The target is bacterial elongation factor P.

Target sequence: MYETSDFKKGLKLMVDGQPYVIVDFQHVKPGKGNQFSRTKMRSLLTGQNLERTFKSGEKFEVPNVENVEMTFLYKDDNGFNFMNQTNFEQLCMMDHEIGDAKNYLTENLVVVITLYNEKAVVVDVPNAVNLRVAQTDPGIKGDRVTGATKPATMETGLIVNVPLHINEGDVLRIDTESGDYVERVNQK

Starting binder: MSVFEYRYGGPPIRVRLSPEHVAELRELFDKLQAIQREEGAESPEARLAFRLLVERQREFVEEQRRQ

Structure prediction before any mutation:
């Protein structure tokens, strides 16, 4: 059982018999009257957004979900193909179904897929991944602005603003929450 | 972990493998993990072991789809 004190972005909870994920929330302590939480959430089944106000201390059931580690294998005409690490079953997700997660999938990456009643509803990728630069322009010589950046296209198609010294073939650490460049990985 | 919602999708395509296929993939997977521990996950040896695992898994899946 969850309560409003457990709220955080990304928390999965049951509301009206359906699984939701919290997108945003605000605890409110009015000068008079009961405390409450103004909550924005999205259905894991339909993608519909819902905004609700809950009394502080209201209880919520935990969704009956299974979190399964899977290894990303390859993309083909069927979509993005993952392998269960225990029974080696393949799970395939189409491009539009997987959304922005596709920008961070490289071979052998381990992700966590959340299943609700055996339907995939969430793909969790590591907070940071290493991506190789597929294409970027040469740096601008004589740049007077420290911290100048340029766009780079990563091996996954993700476009990232990077420092001017970054070259094609470099491996970069990318923050998967923001999509931003973190650092160049030392390749020796 | 960064959360990405899976939306607007139909049922995921799943392929169940025979116990014999699972056993072969288990051996390949265990070898891959051993190589990753010994040589590193980015080593040429680990990359080759991974490609072998993927190739066999893909072959088994294609066999099941044709039955």

Every structure and binding outcome here comes from prediction rather than measurement.

## Design 1: Y6M and V22F

Together, Y6M and V22F render the binder neither more nor less potent in predicted binding. In the binder's first strand, Tyr6 lies against target Glu97 and Ala120. Met6 leaves Glu97, reaches target Met93 and the run from Ala120 to Val123, and forms a backbone hydrogen bond with Val121. In the binder's first helix, Phe22 keeps the contact Val22 makes with target Phe88 and adds Asn87. The wider contact brings no evident gain, so the starting binder remains the template.

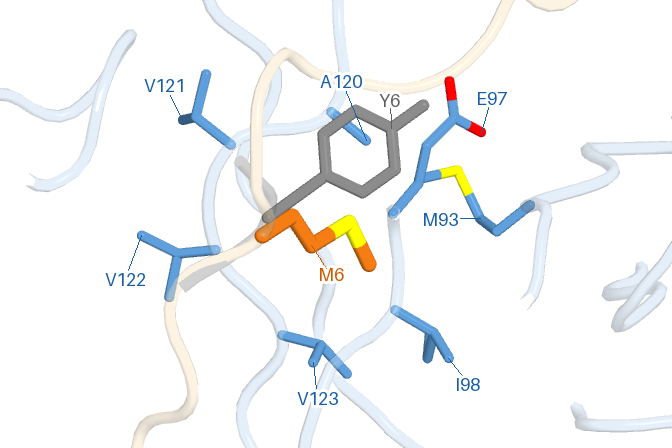
Y6M beside target Met93, Glu97 and Ala120 to Val123, with the old side chain in gray, the new one in orange and target residues in blue. The close-ups each come from a single predicted structure, whose polar contacts are dashed; the text goes by what most predictions agree on, which may be fewer bonds.

## Design 2: E5W and R58V

With E5W and R58V, predicted affinity holds. Glu5, in the binder's first strand, only grazes target Arg42, whereas the broad ring of Trp5 rests on Arg42, Leu44 and Val122. In the binder's second helix, Val58 retains the contact Arg58 makes with target Tyr74 but cannot form its salt bridge to Asp76. A gain and a loss may cancel, or both may matter little. Neither change is kept.

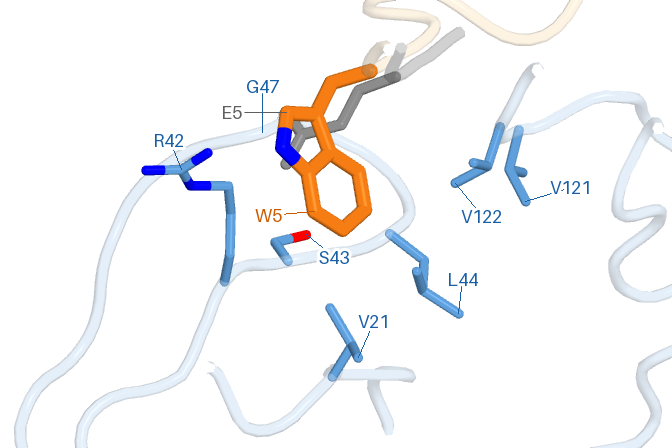
E5W near target Arg42, Leu44 and Val122.

## Design 3: S2A and K31R

Bearing S2A and K31R, the binder is expected to bind with unchanged strength. Binder Ser2 pairs with the backbone of target Val125 and hydrogen bonds to Asn127 and Thr176, while Ala2 has no lasting contact. Position 31, in the binder's first helix, stays clear of the target as lysine or arginine. The serine's bonds appear dispensable here, and the template stands.

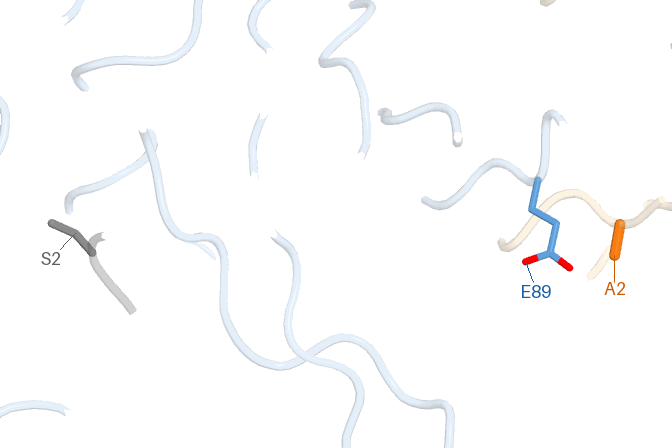
S2A near target Glu89, with the old binder overlaid on the new pose.

## Design 4: G10E and R14Q

G10E with R14Q makes for an essentially unchanged binder in the prediction, although the pose shifts. In the loop between the binder's strands, Gly10 brushes target Glu97, and Glu10 brushes Lys119 instead. In its second strand, Arg14 skims target Gln90 and Glu118, while Gln14 skims Glu89 and Gln90. One set of marginal contacts replaces another, which may explain the tie. Both changes are dropped.

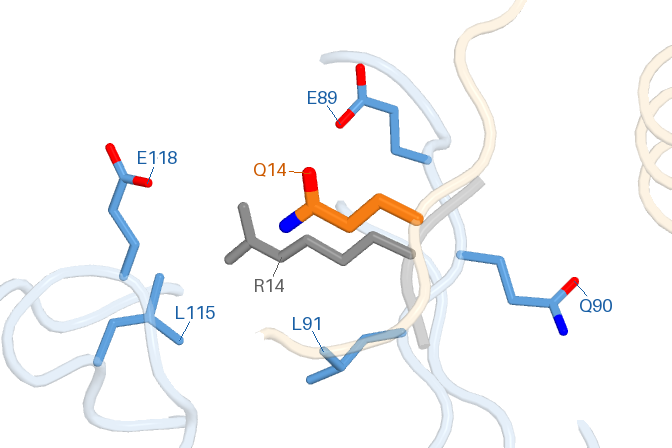
R14Q near target Glu89, Gln90 and Glu118.

## Design 5: E5L

With E5L alone, computed affinity matches the template's. Binder Leu5 settles against target Arg42, Leu44 and Gly47, where Glu5 has only a glancing contact with Arg42. As with tryptophan, this patch accepts a hydrophobic side chain without apparently rewarding it. Glu5 stays.

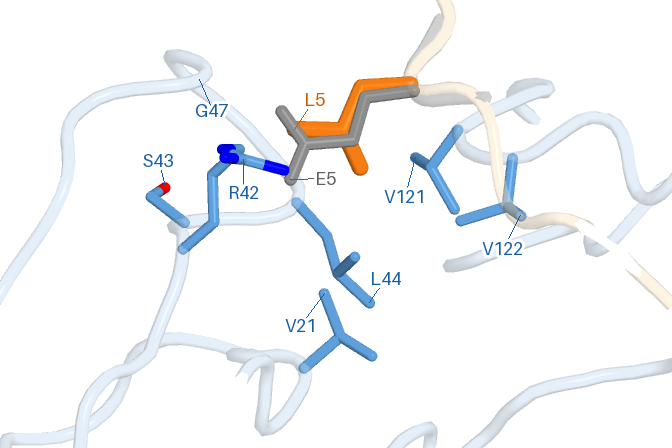
E5L beside target Arg42, Leu44 and Gly47.

## Design 6: S2W and F50L

The S2W and F50L variant is predicted to leave the binder less able to bind the target. Binder Trp2 gives up the serine's bonds to target Val125, Asn127 and Thr176 and merely grazes Asn87. In the binder's second helix, Leu50 still meets the partners of Phe50, target Leu73, Glu107 and Asn108, though with a smaller side chain.

The pose shifts: binder Leu17 and Val22 come off target Phe88, while binder Phe4 finds target Glu89, and binder Gln36 and Ala41 hydrogen bond to target Asn108. Since design 3 tolerates losing the serine's bonds, the tryptophan's bulk or the missing phenyl ring is the likelier cause. Neither change is kept.

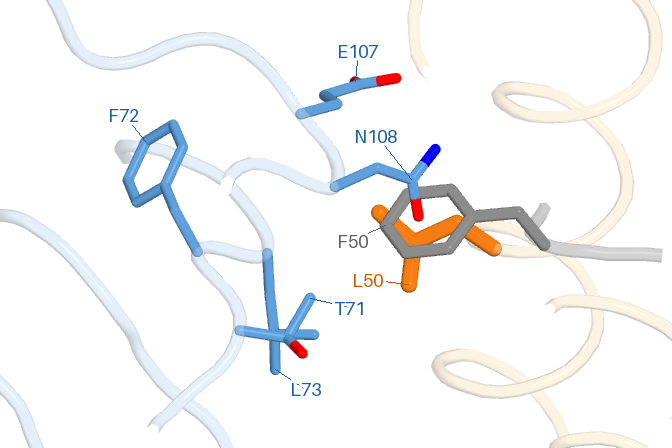
F50L against target Leu73, Glu107 and Asn108.

## Design 7: E5M and F50L

E5M and F50L render the binder less potent in modelled binding. The pose moves again, and binder Met5 brushes target Gln90 rather than Arg42. Binder Leu50 loses target Glu107 and Asn108 and scarcely reaches Leu73. Binder Leu17 leaves target Phe88, while binder Gln57 gains contact with target Gln90.

F50L appears in both designs that fall behind, and position 5 tolerates other hydrophobic residues. This suggests that the Phe50 ring helps seat the helix, although F50L is never tested alone. The template is unchanged.

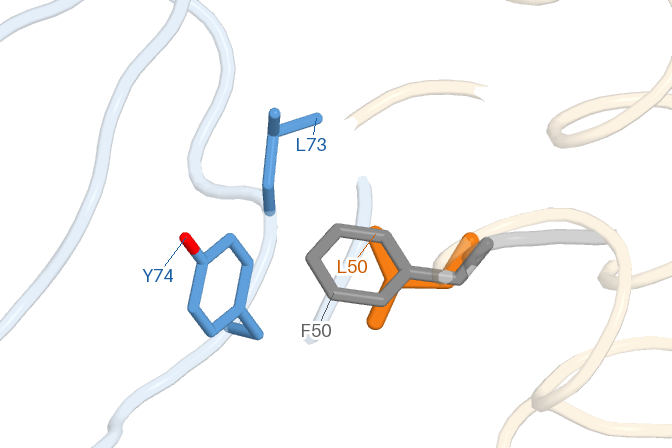
F50L near target Leu73 and Tyr74, with the old binder overlaid on the new pose.

## Design 8: Q57H

As a result of Q57H, predicted affinity increases. Gln57, in the binder's second helix, hydrogen bonds to the backbone of target Phe88. His57 preserves that bond and also nestles against target Leu73, Met83, Phe88 and Gln90. The imidazole probably suits this site because it combines a hydrogen-bonding nitrogen with a flat face for the largely nonpolar surroundings. The gain belongs to this single change, and the design becomes the template.

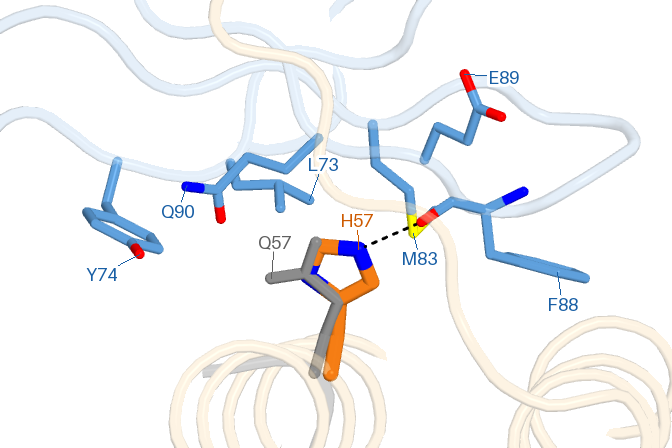
Q57H among target Leu73, Met83, Phe88 and Gln90.

## Design 9: L32H and E39Y

Bearing L32H and E39Y, the binder is predicted to bind more strongly. Both positions lie in its first helix, and neither original residue has a lasting target contact. His32 just reaches target Asn108, Tyr39 remains out of contact, and nearby binder Gln36 gains a hydrogen bond to Asn108. The benefit may be indirect, through the placement of this helix, but the contacts cannot assign it to either change. Both enter the template.

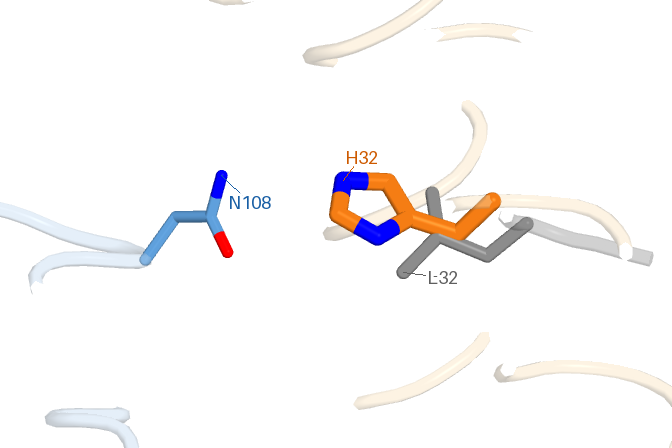
L32H near target Asn108.

## Design 10: G10Y and L53T

G10Y with L53T makes for a binder predicted to be about as good as the template. In the binder's loop, Tyr10 skims target Glu97 and Ala120 as Gly10 does, adding only a light touch on Lys119. In the second helix, the shorter, polar Thr53 loses the contact Leu53 makes with target Met83. That contact seems expendable in this pairing. Neither change is carried forward.

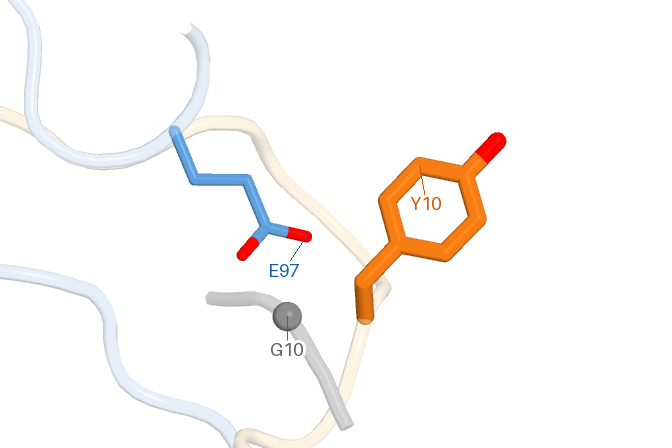
G10Y near target Glu97.

## Design 11: R26Y and L53M

With R26Y and L53M, computed affinity falls far below the template's. Arg26, in the binder's first helix, lies on target Phe88 and hydrogen bonds to the backbones of Gln85 and Thr86. Tyr26 retains all but the Gln85 bond, and binder Met53 meets target Met83 just as Leu53 does.

These local differences look too small to explain the drop, but the pose also shifts. Binder Met1 loses target Pro126 and Asn127, and binder Ser2 unpairs from target Val125, while binder Arg51 gains target Glu107. Both changes are dropped.

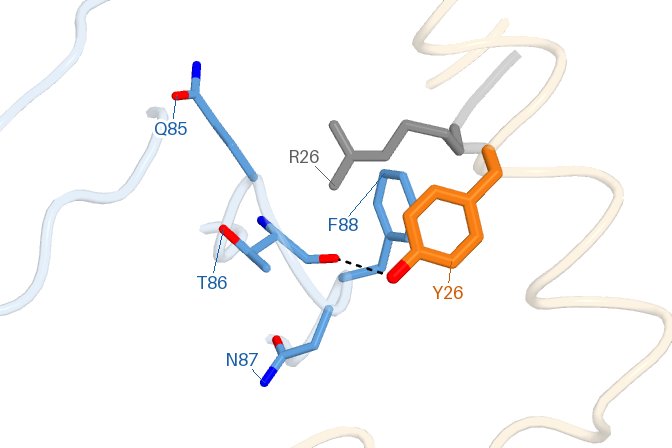
R26Y beside target Gln85, Thr86 and Phe88.

## Design 12: F4L and R26Y

The F4L and R26Y variant is predicted to leave the binder just as able to bind the target. Phe4, in the binder's first strand, rests on target Asp100, Ala101, Tyr104 and Val125, whereas Leu4 holds none of them. Binder Tyr26 stays on target Phe88 without either of the arginine's backbone bonds.

The pose shifts, and binder Met1 and Ser2 lose the same contacts as in design 11. Neither those losses nor R26Y alone therefore seems to explain that design's large drop, which points toward L53M or its combination with R26Y. The template stands.

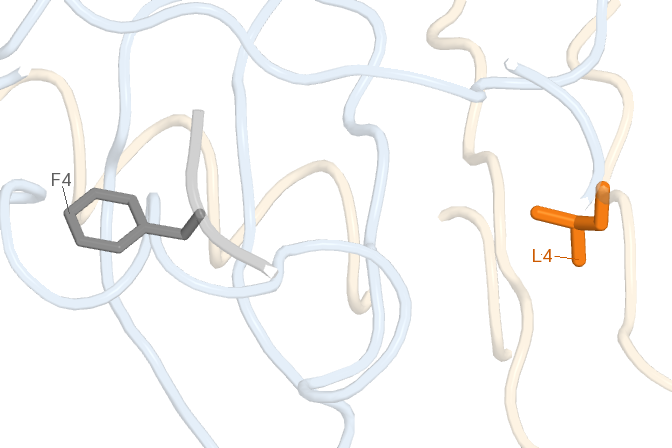
F4L with the old binder overlaid on the new pose, and no target residue close enough to be drawn.

## Design 13: P12Q and L25I

P12Q and L25I render the binder more potent in predicted binding. In the binder's loop, Pro12 rests on target Leu91. Gln12 instead lies along target Lys119 and Ala120 and hydrogen bonds to the Ala120 backbone, which proline has no donor to do. In the first helix, Ile25 keeps the contact Leu25 makes with target Phe88.

Nearby, binder Pro11 gains target Met94, and binder Arg14 bonds to the backbone of target Glu118. Binder Leu17 and His57 lose their packing on target Phe88, and binder Arg26 loses its bond to target Gln85. A better seated loop plausibly outweighs these losses, though neither change is isolated. Both join the template.

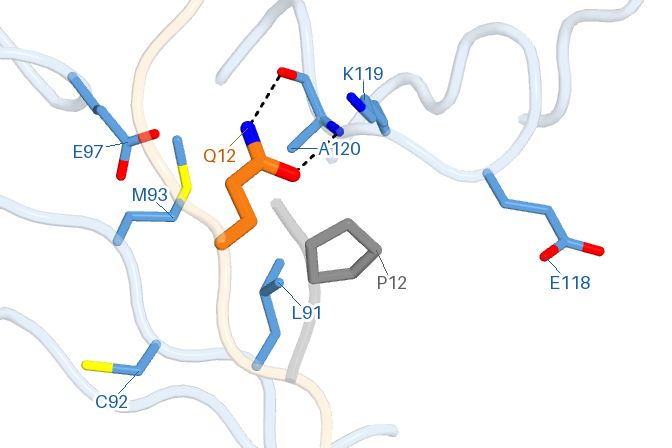
P12Q near target Leu91, Lys119 and Ala120.

## Design 14: I13T

After I13T, predicted affinity holds. In the binder's second strand, isoleucine and threonine both pair with target Cys92 through the backbone, although binder Pro11 now loses target Met94. Both side chains are beta-branched and suit a strand, which may explain the tolerance. Ile13 stays.

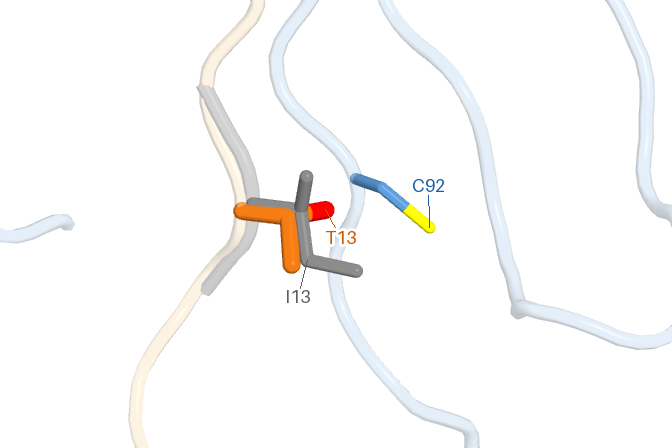
I13T beside target Cys92.

## Design 15: G9E and L17F

Bearing G9E and L17F, the binder is expected to bind less strongly. In the binder's loop, Gly9 has no lasting target contact, and Glu9 only grazes target His96. Just after the second strand, Phe17 sits against target Phe88, which Leu17 scarcely reaches. Binder Tyr8 also gains target Lys119.

However, binder Pro11 leaves target Met94, binder Arg14 loses its salt bridge to target Glu118, and binder Phe50 leaves target Thr71. Replacing the flexible glycine may strain the loop, or the larger ring may displace its neighbours. Neither change is kept.

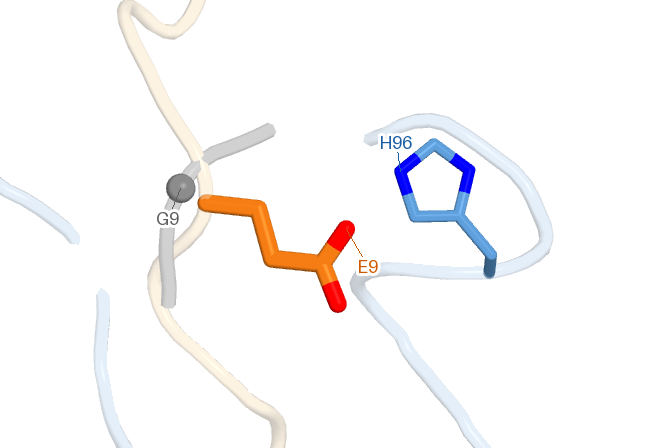
G9E near target His96.

## The resulting binder

The best design is design 13, which carries P12Q, L25I, L32H, E39Y and Q57H. It is predicted to bind far better than the starting binder, and its interface is modelled with confidence.

Final binder: MSVFEYRYGGPQIRVRLSPEHVAEIRELFDKHQAIQREYGAESPEARLAFRLLVERHREFVEEQRRQ

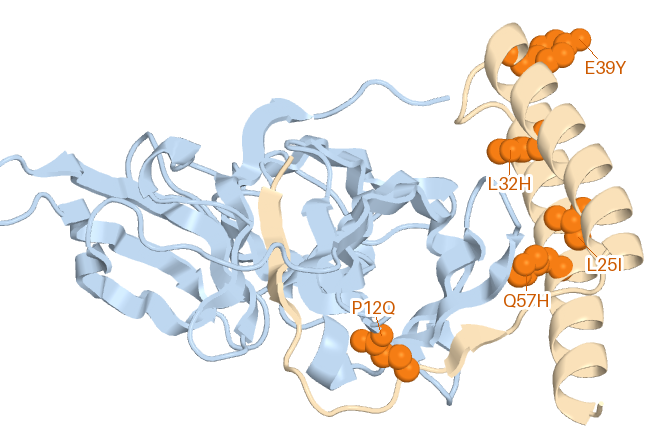
The whole final complex, with the target in pale blue, the binder in pale orange and the side chains that differ from the start as orange spheres.

## What the target wants

The predictions favor a binder that pairs with the target's strands while covering the nonpolar surface around target Leu73, Met83 and Phe88. Binder positions 2, 4 and 6 pair through the backbone with target Val125, Val123 and Val121, and positions 13 and 15 with target Cys92 and Gln90. Several of these tolerate other side chains. Between the strands, the favored loop retains Gly9 and offers a hydrogen bond donor, Gln12, to target Ala120. Binder Glu5 forms a salt bridge with target Arg42, and binder Arg14 and Arg16 face the acidic patch of target Glu89 and Glu118.

On the helices, binder Val22, Ile25, Arg26 and Phe29 surround target Phe88, and binder Val54 covers target Leu73 and Tyr74. The clearest preference is for histidine at binder position 57, where it both packs and hydrogen bonds. An aromatic ring also appears useful at position 50. His32 and Tyr39 are favored as a pair, alongside a bond from binder Gln36 to target Asn108.

The predictions argue against the pairs that shrink Phe50 to leucine, against G9E with L17F, and most strongly against R26Y with L53M. Extra hydrophobic contact at binder positions 5, 6 and 22 brings no predicted gain in the designs tried, so a new contact is best judged by what happens to the rest of the interface.